The target was a ThiS family protein from an unclassified deltaproteobacterium, or possibly one domain of it. The binding site lay across several strands and their neighbouring loops, mixing hydrophobic, polar and acidic side chains.

Target sequence: MAEVNIQGIFGNRFLREKFILNLKEGVSIKEVFSKIDSHLKIKFFKKNLKGLSGGIVILVNGQPVRSPSESDISIKDDDQISILRVIAGG

The starting antibody Fv, with each chain numbered sequentially: VH: EVQLVESGGGLVQPGGSLRLSCAASGLTIREYRMRWVRQAPGKGLEWVSLITLSGRTSYADSVKGRFIISRHNSKNILYLQMNSLRAEDTAVYFCARSYMAYSLDVWGQGTAVTVSA VL: DIQLTQSPSFLSASVGDRVTITCRASQGISPAVAWYQQKPGRAPKLLIYAASILQSGVPSRFSGSGSGTVFTLTISSLQPEDFATYYCQQGYSYLLTFGQGTKLEIK

Predicted starting complex, target first:
Amino acid sequence: MAEVNIQGIFGNRFLREKFILNLKEGVSIKEVFSKIDSHLKIKFFKKNLKGLSGGIVILVNGQPVRSPSESDISIKDDDQISILRVIAGG
Amino acid sequence: EVQLVESGGGLVQPGGSLRLSCAASGLTIREYRMRWVRQAPGKGLEWVSLITLSGRTSYADSVKGRFIISRHNSKNILYLQMNSLRAEDTAVYFCARSYMAYSLDVWGQGTAVTVSA
Amino acid sequence: DIQLTQSPSFLSASVGDRVTITCRASQGISPAVAWYQQKPGRAPKLLIYAASILQSGVPSRFSGSGSGTVFTLTISSLQPEDFATYYCQQGYSYLLTFGQGTKLEIK
């Protein structure tokens, strides 16, 4: 089971979400983003994968992924993927 | 309301054994990485053990081979079996929930373990 | 293991002061840093996670910043209830480590 955590403003929504993916084999970050969209019933993460690298921090097991659309990282059982949007201002 | 409550601490002689329990409410422990963290009197915080969602375990070198973390998913209880106890194991033991970036967002109030003749 | 060293180890300040506590890591850990407040006889309480995100219910006078190997916790206007020991923690590895703590006393 892989853990997904989402924190911040994505599109026009504030998200603070945690859910579990049951993965039989490793999946790409792109596939995780599709599963996020399916879980939340939205069309945001898959569509914006390329654009996310500029304003979003993606962590896999605490470590940042710089270019998620070009990453060869496989998300596996017991992995944690965290998706954070830094809120500017203040 | 999310809560963790430790129990099972006490006075034990060197070489003895003790089992700590951590009862969870308002969260399902199987869905989180759960941890034990300890604090010796007047000292800082020390990570002790981790159990992952799939049940894989990890330990600090100081306790490896002596301590066993486990859980009972239907009872929603986390355990720490402590064997071959030493004076340096004297501490307050906290259970904690790991969350985003492996922060510890929920802590129990701790249970005290004293290892002394 | 990733070592964290806090400075200062002891701090005395007045109500209303701005205080800053520094955490230095033996390697880059950005942004996987958490800050905790612990009062005597109590469990630690999460203040800041992911270096700069304020935990729900924590007063806005607390803030976190930093990157790479150096991170700070700032209290913008110290209150009497802020007397405590403060710890940084890295979550860059699932093998967590903590700083040695900073004891803050109110004058």

At the outset, VH CDR-H2 faced the target's acidic D77 and D78, CDR-H3 reached across N5, Q7, N61, Q80 and L84, and VL met L59, Q63 and L84. All structures and binding outcomes here were computed, and none was measured. Each round was compared with the parent, the best design up to that point. Residues marked VH or VL belong to the binder, and unmarked ones to the target.

## Round 1: VH 33 and VL 94

VH R33F with VL Y94R outperformed the starting design in silico. VH R33 had formed a salt bridge with E3, hydrogen-bonded to the D78 and D79 backbone and touched Q80, whereas phenylalanine simply rested against D78. VL Y94 had no lasting contact, but arginine there hydrogen-bonded to N61 and the D78 backbone. Arginine's long, donor-rich side chain may thus have served this loop better from VL. The pair became the parent.

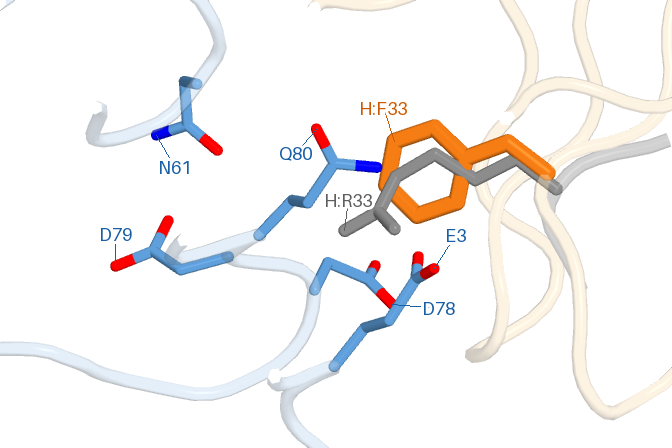
VH R33F near E3, N61, D78, D79 and Q80, with the old side chain gray, the new one orange and target residues blue. In every panel, a dashed line is a polar contact in that particular model; only those that persist from model to model count as bonds in the text.

## Round 2: VH 52 and 53

With VH T52Q and VH L53Y, the predicted effect was strongly negative. In the parent, VH T52 hydrogen-bonded to D78, while VH L53 lay against M1 and A2 and bonded to D78 through its backbone. The variant could not be placed reliably, perhaps because larger side chains crowded this closely fitted loop.

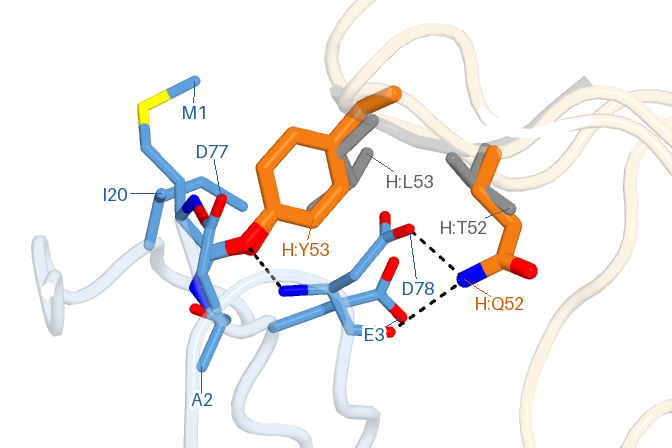
VH L53Y and T52Q beside M1, A2, E3, I20, D77 and D78.

## Round 3: VH 54 and VL 32

VH S54K plus VL A32H was predicted to bind much worse. VH S54 had held D78 through both backbone and hydroxyl, and VL A32 had only grazed G62. No dependable binding mode emerged. Lysine looks attractive beside an acidic loop, but it cannot reproduce serine's short-range hydrogen bond; histidine's bulk could also have been responsible.

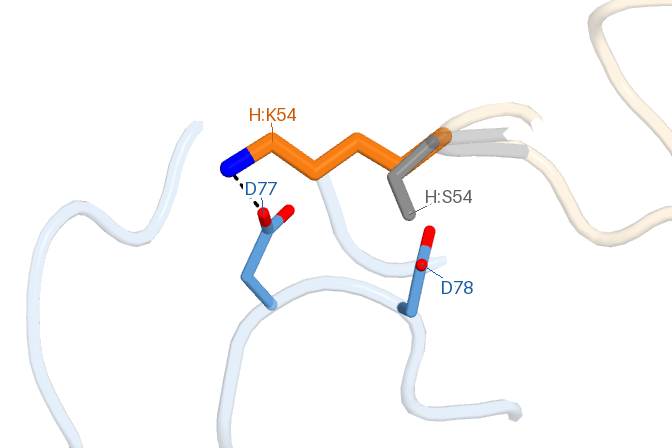
VH S54K next to D77 and D78.

## Round 4: VH 30 and VL 92

The combination of VH R30M and VL Y92D came out far behind in the prediction. VH R30 had merely brushed M1, whereas VL Y92 lay against Q63 and hydrogen-bonded to it through its backbone. The variant's placement was uncertain, and losing the aromatic surface over Q63 was a plausible cause.

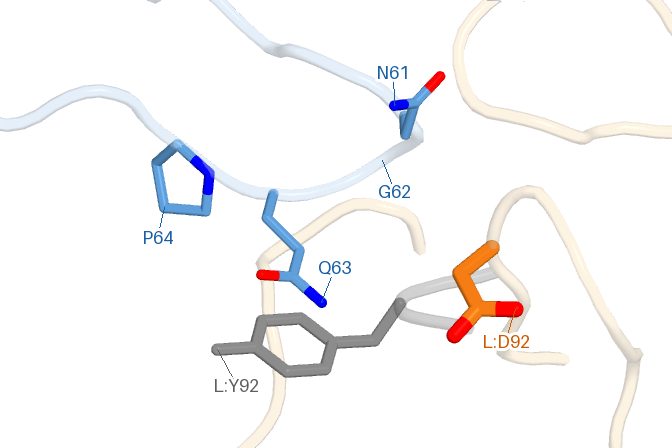
VL Y92D, laid onto the parent's pose, with N61, G62, Q63 and P64.

## Round 5: VH 53 and 102

VH L53D and VH Y102S made a much poorer predicted binder, without a trustworthy pose. The first replacement put a negative charge near D78, where leucine had covered M1 and A2. The second removed a ring that had touched N61 and Q80 and hydrogen-bonded to N61. Either charge repulsion or lost packing could have mattered.

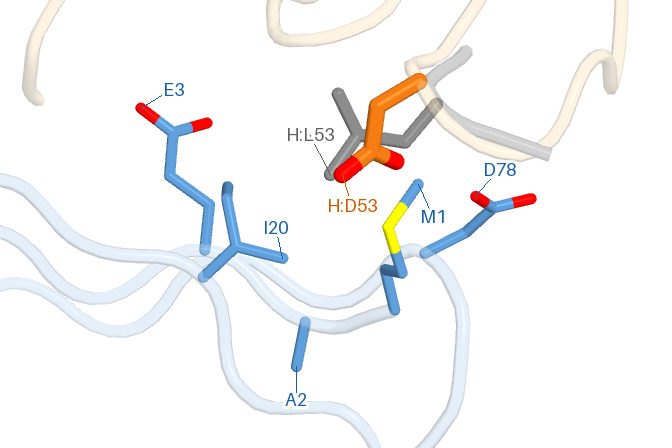
VH L53D, superimposed on the parent's pose, near M1, A2, E3, I20 and D78.

## Round 6: VH 102 and VL 32

VH Y102L together with VL A32V came out ahead in the prediction. Leucine kept contact with N61 but gave up tyrosine's hydrogen bond and its contact with Q80. Valine settled against L59 and G62, where alanine had hardly reached. Elsewhere, VH F33 gained E3 and Q80 and VH L53 gained I20, although VH Y99 lost its backbone bond to Q80. Closer nonpolar packing apparently outweighed the lost bonds, and both replacements were carried forward.

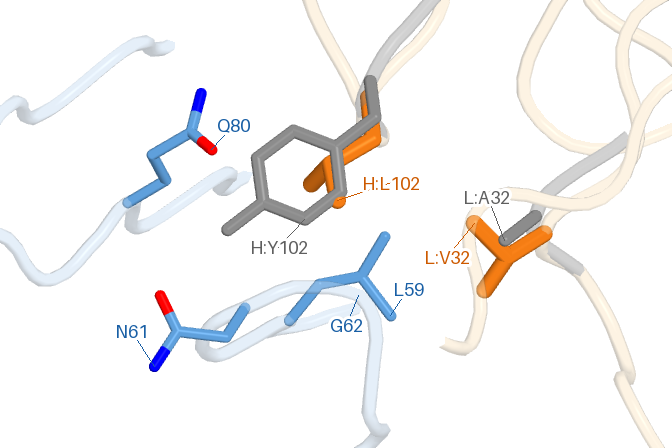
VH Y102L and VL A32V around L59, N61, G62 and Q80.

## Round 7: VH 54 and VL 30

VH S54R with VL S30F underperformed badly in silico. Arginine kept the backbone bond to D78 and added a salt bridge to D77, but serine's hydroxyl bond was gone. Phenylalanine spread over G62, Q63 and P64, where serine had only skimmed P64. Meanwhile VL V32 lost G62 and VL Y92 lost P64, suggesting that the new ring displaced its neighbours.

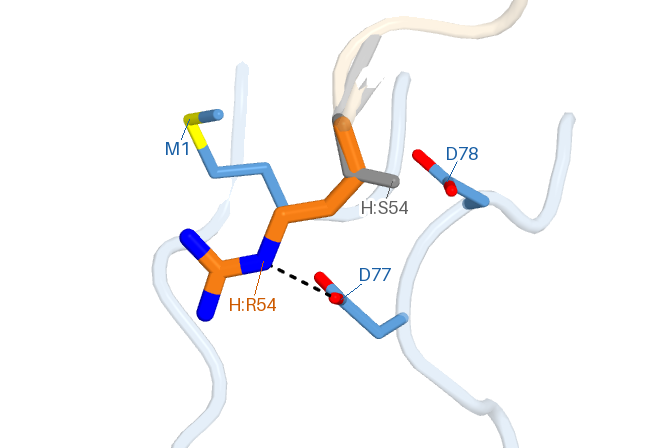
VH S54R alongside M1, D77 and D78.

## Round 8: VH 54 and VL 52

Pairing VH S54R with VL S52W gave a poorer predicted binder. Arginine again traded the hydroxyl bond to D78 for a salt bridge to D77, this time also touching M1. Tryptophan leaned on V86, which serine had scarcely met. The added contacts seemingly did not compensate for serine's precise fit to D78.

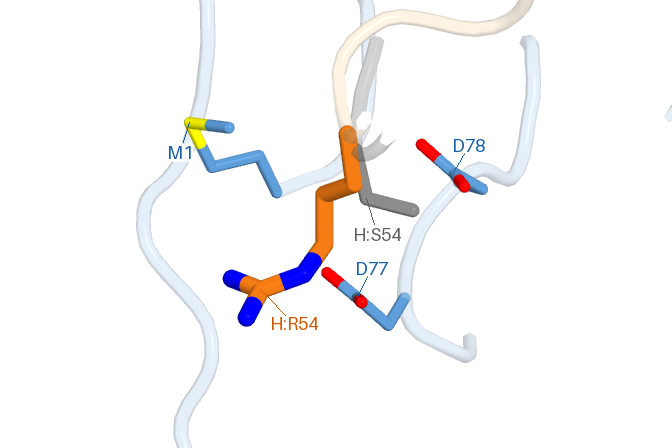
VH S54R with M1, D77 and D78.

## Round 9: VH 32 and VL 54

VH Y32W and VL L54I left predicted binding essentially unchanged. Tryptophan lay against K18 as tyrosine had, and isoleucine lost only a marginal contact with G90. Either ring seemed able to cover lysine's aliphatic stem. The parent was retained.

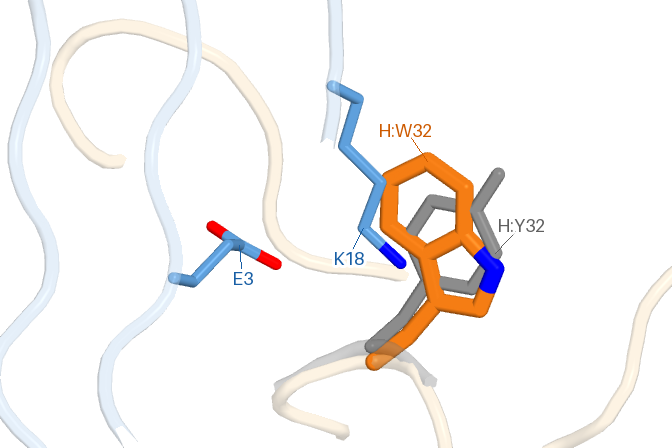
VH Y32W near E3 and K18.

## Round 10: VH 33 and 102

For VH F33R with VH L102F, the predicted effect was sharply negative, and no reliable pose was found. VH F33 had contacted E3, D78 and Q80, and VH L102 had contacted N61. The starting design had accommodated arginine and an aromatic ring at these positions, so the difficulty may have come from their new neighbours, such as VL R94 and VL V32.

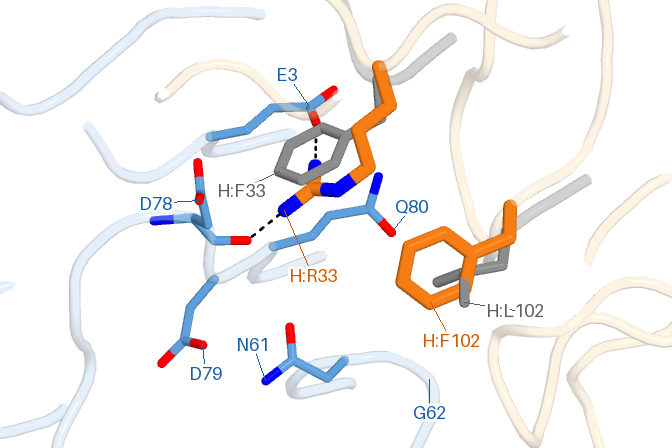
VH F33R and L102F among E3, N61, G62, D78, D79 and Q80.

## Round 11: VH 32 and 102

The variant carrying VH Y32A and VH L102E was predicted to bind far worse. Alanine no longer reached K18, and glutamate only grazed N61, G62 and Q80 where leucine had rested on N61. VH L53 also slipped from E3 and I20 toward A2. Both replacements removed nonpolar surface, which probably loosened the fit.

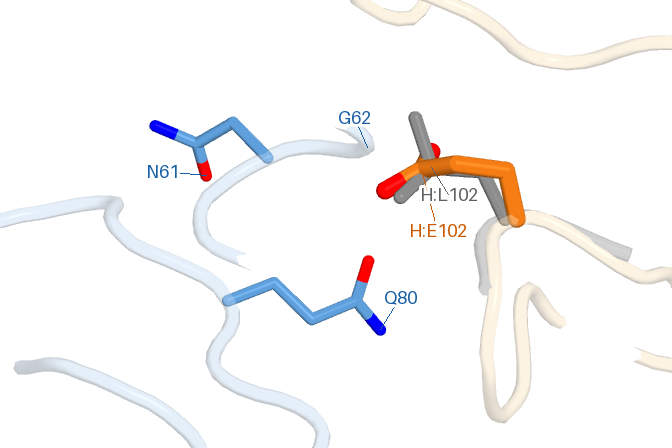
VH L102E facing N61, G62 and Q80.

## Round 12: VH 98 and VL 53

VH S98A plus VL I53A fell far behind the parent in the prediction. The first deleted a hydrogen bond to Q80, and the second stripped away packing against L84 and V86. VL R94 also lost its bonds to N61 and D78. Although VH Y99 gained contacts with N5 and Q80, alanine apparently supplied too little at one or both positions.

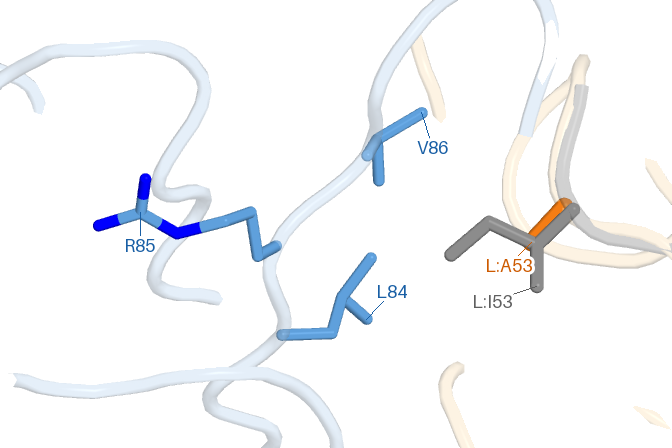
VL I53A beside L84, R85 and V86.

## Round 13: VL 31 and 91

VL P31V and VL G91T together underperformed in silico. Proline had sat against L59, whereas valine only brushed V57. Threonine, like glycine, hardly engaged N61 and G62. VH M100 lost L84 and VH F33 lost E3, while VH Y99 gained contacts. Valine may have been too short to replace the packing that proline provided.

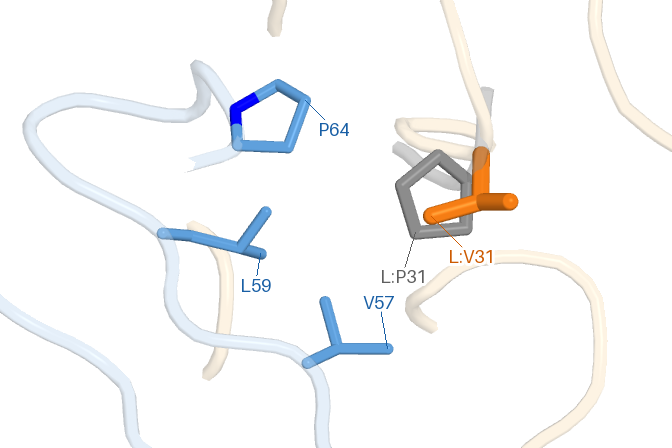
VL P31V near V57, L59 and P64.

## Round 14: VH 52 and VL 91

Predicted binding was much worse with VH T52H and VL G91S. Histidine still touched D78 but lacked threonine's hydrogen bond, and serine added nothing evident at N61 and G62. VH F33, VH R56 and VL R94 each lost a contact with the acidic loop, suggesting that the bulkier ring disturbed the arrangement around D78.

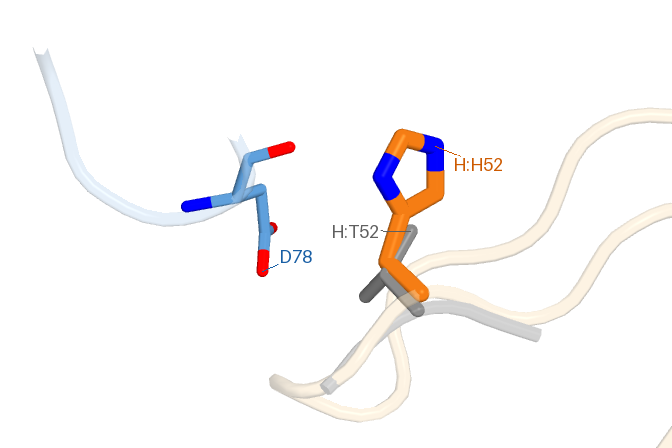
VH T52H against D78.

## Round 15: VH 53 and VL 52

VH L53Y with VL S52A was a far poorer predicted binder, with no convincing placement. VH L53 had nestled among M1, E3 and I20, while VL S52 had only skimmed V86. Since round 2 also contained this tyrosine, a poor fit of the ring was the likelier explanation, though it was never tested alone.

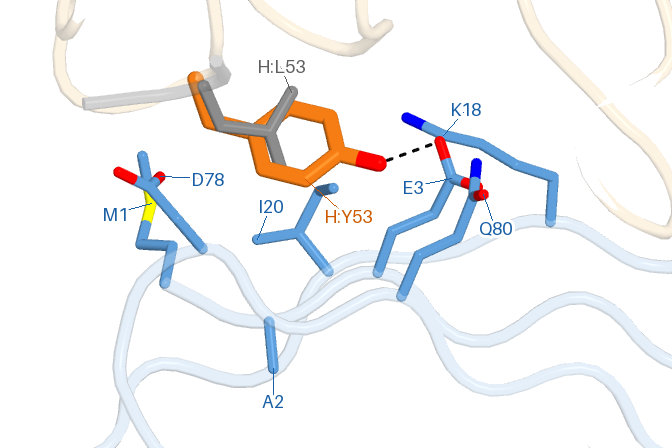
VH L53Y amid M1, A2, E3, K18, I20, D78 and Q80.

## Round 16: VH 98 and 99

VH S98Q and VH Y99E underperformed by a wide margin in silico. Glutamine preserved the hydrogen bond to Q80. Glutamate exchanged tyrosine's bond to Q7 for one to N5 and a backbone bond to Q80, but brought its charge close to E3. That repulsion, along with VH L53 losing I20, may have outweighed the new bonds.

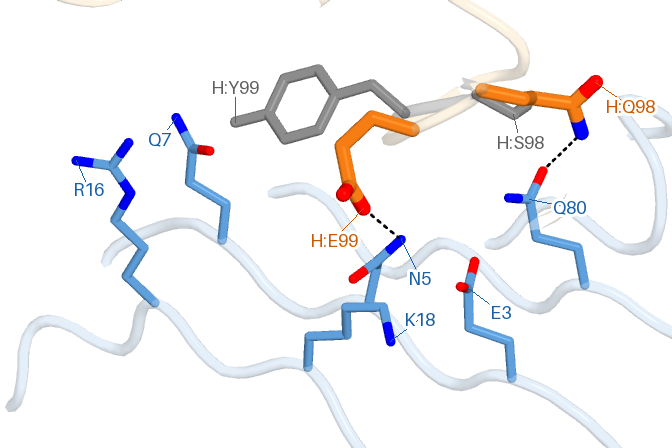
VH Y99E and S98Q with E3, N5, Q7, R16, K18 and Q80.

## Round 17: VH 31 and VL 31

With VH E31L and VL P31I, the predicted effect was positive. Leucine lost glutamate's contact with I20 but kept the bond to K18, which came from the backbone and needed no charge. Isoleucine packed against V57 in place of proline's L59, reaching where valine had fallen short. VL S30 gained P64, while VL Y49 lost a bond to Q7. Better hydrophobic coverage may have helped, and the pair became the new parent.

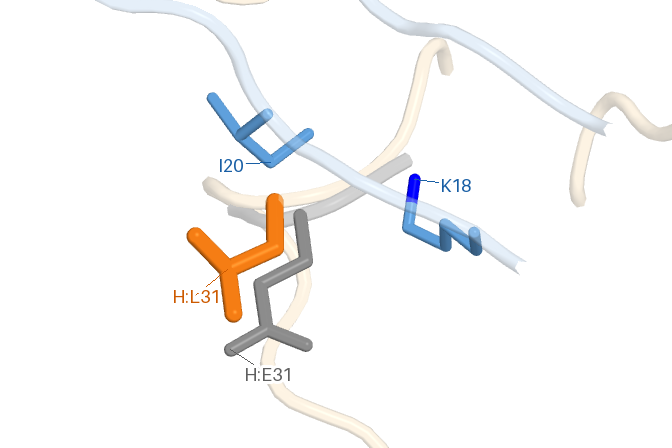
VH E31L next to K18 and I20.

## Round 18: VH 54 and VL 52

VH S54R and VL S52W, applied to this parent, came out behind in the prediction. As in round 8, arginine bridged to D77 at the expense of serine's hydroxyl bond to D78, and tryptophan covered V86. VH L31 gained I20, but VH S98 lost its bond to Q80. The exchange at D78 again seemed unfavorable.

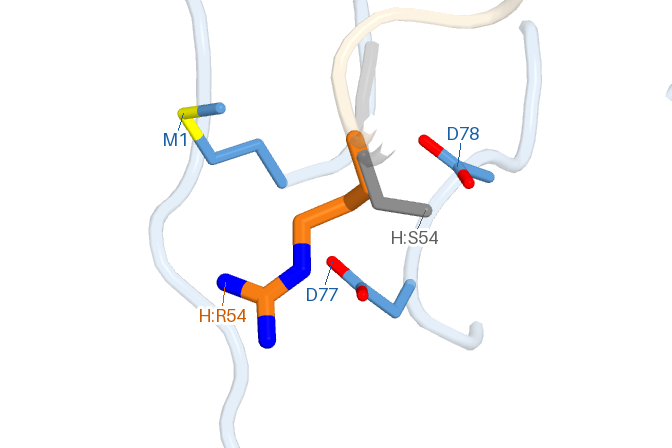
VH S54R by M1, D77 and D78.

## What the predictions favored

The best design came from round 17. It carried VH E31L, R33F and Y102L with VL P31I, A32V and Y94R, had a confidently modelled interface, and was predicted to bind far better than the start.

Final sequence: VH: EVQLVESGGGLVQPGGSLRLSCAASGLTIRLYFMRWVRQAPGKGLEWVSLITLSGRTSYADSVKGRFIISRHNSKNILYLQMNSLRAEDTAVYFCARSYMALSLDVWGQGTAVTVSA VL: DIQLTQSPSFLSASVGDRVTITCRASQGISIVVAWYQQKPGRAPKLLIYAASILQSGVPSRFSGSGSGTVFTLTISSLQPEDFATYYCQQGYSRLLTFGQGTKLEIK

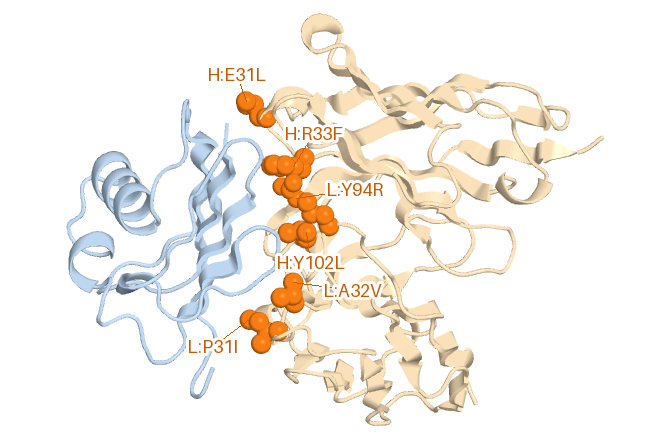
The final complex, with the target pale blue, the binder pale orange and side chains that differ from the start as orange spheres.

Because replacements came in pairs, individual preferences remained inferences. Around D77 and D78, the predictions favored small hydroxyl side chains at VH 52 and 54, supported by arginines at VH 56 and VL 94. They also favored serine at VH 98 for bonding to Q80.

Elsewhere they favored well-fitted nonpolar groups: VH L53 on M1 and I20, VH M100 across N5, Q7 and L84, VH L102 on N61, and VL I31 and V32 over V57 and L59. Aromatic rings suited VH 32 against K18, VH 33 against E3, D78 and Q80, and VL 92 against Q63 and P64.

The predictions argued against larger side chains at VH 52 to 54, even ones offering a salt bridge, against acids at VH 53, 99 and 102 or VL 92, and against trimming contact residues such as VH Y32 and VL I53 to alanine.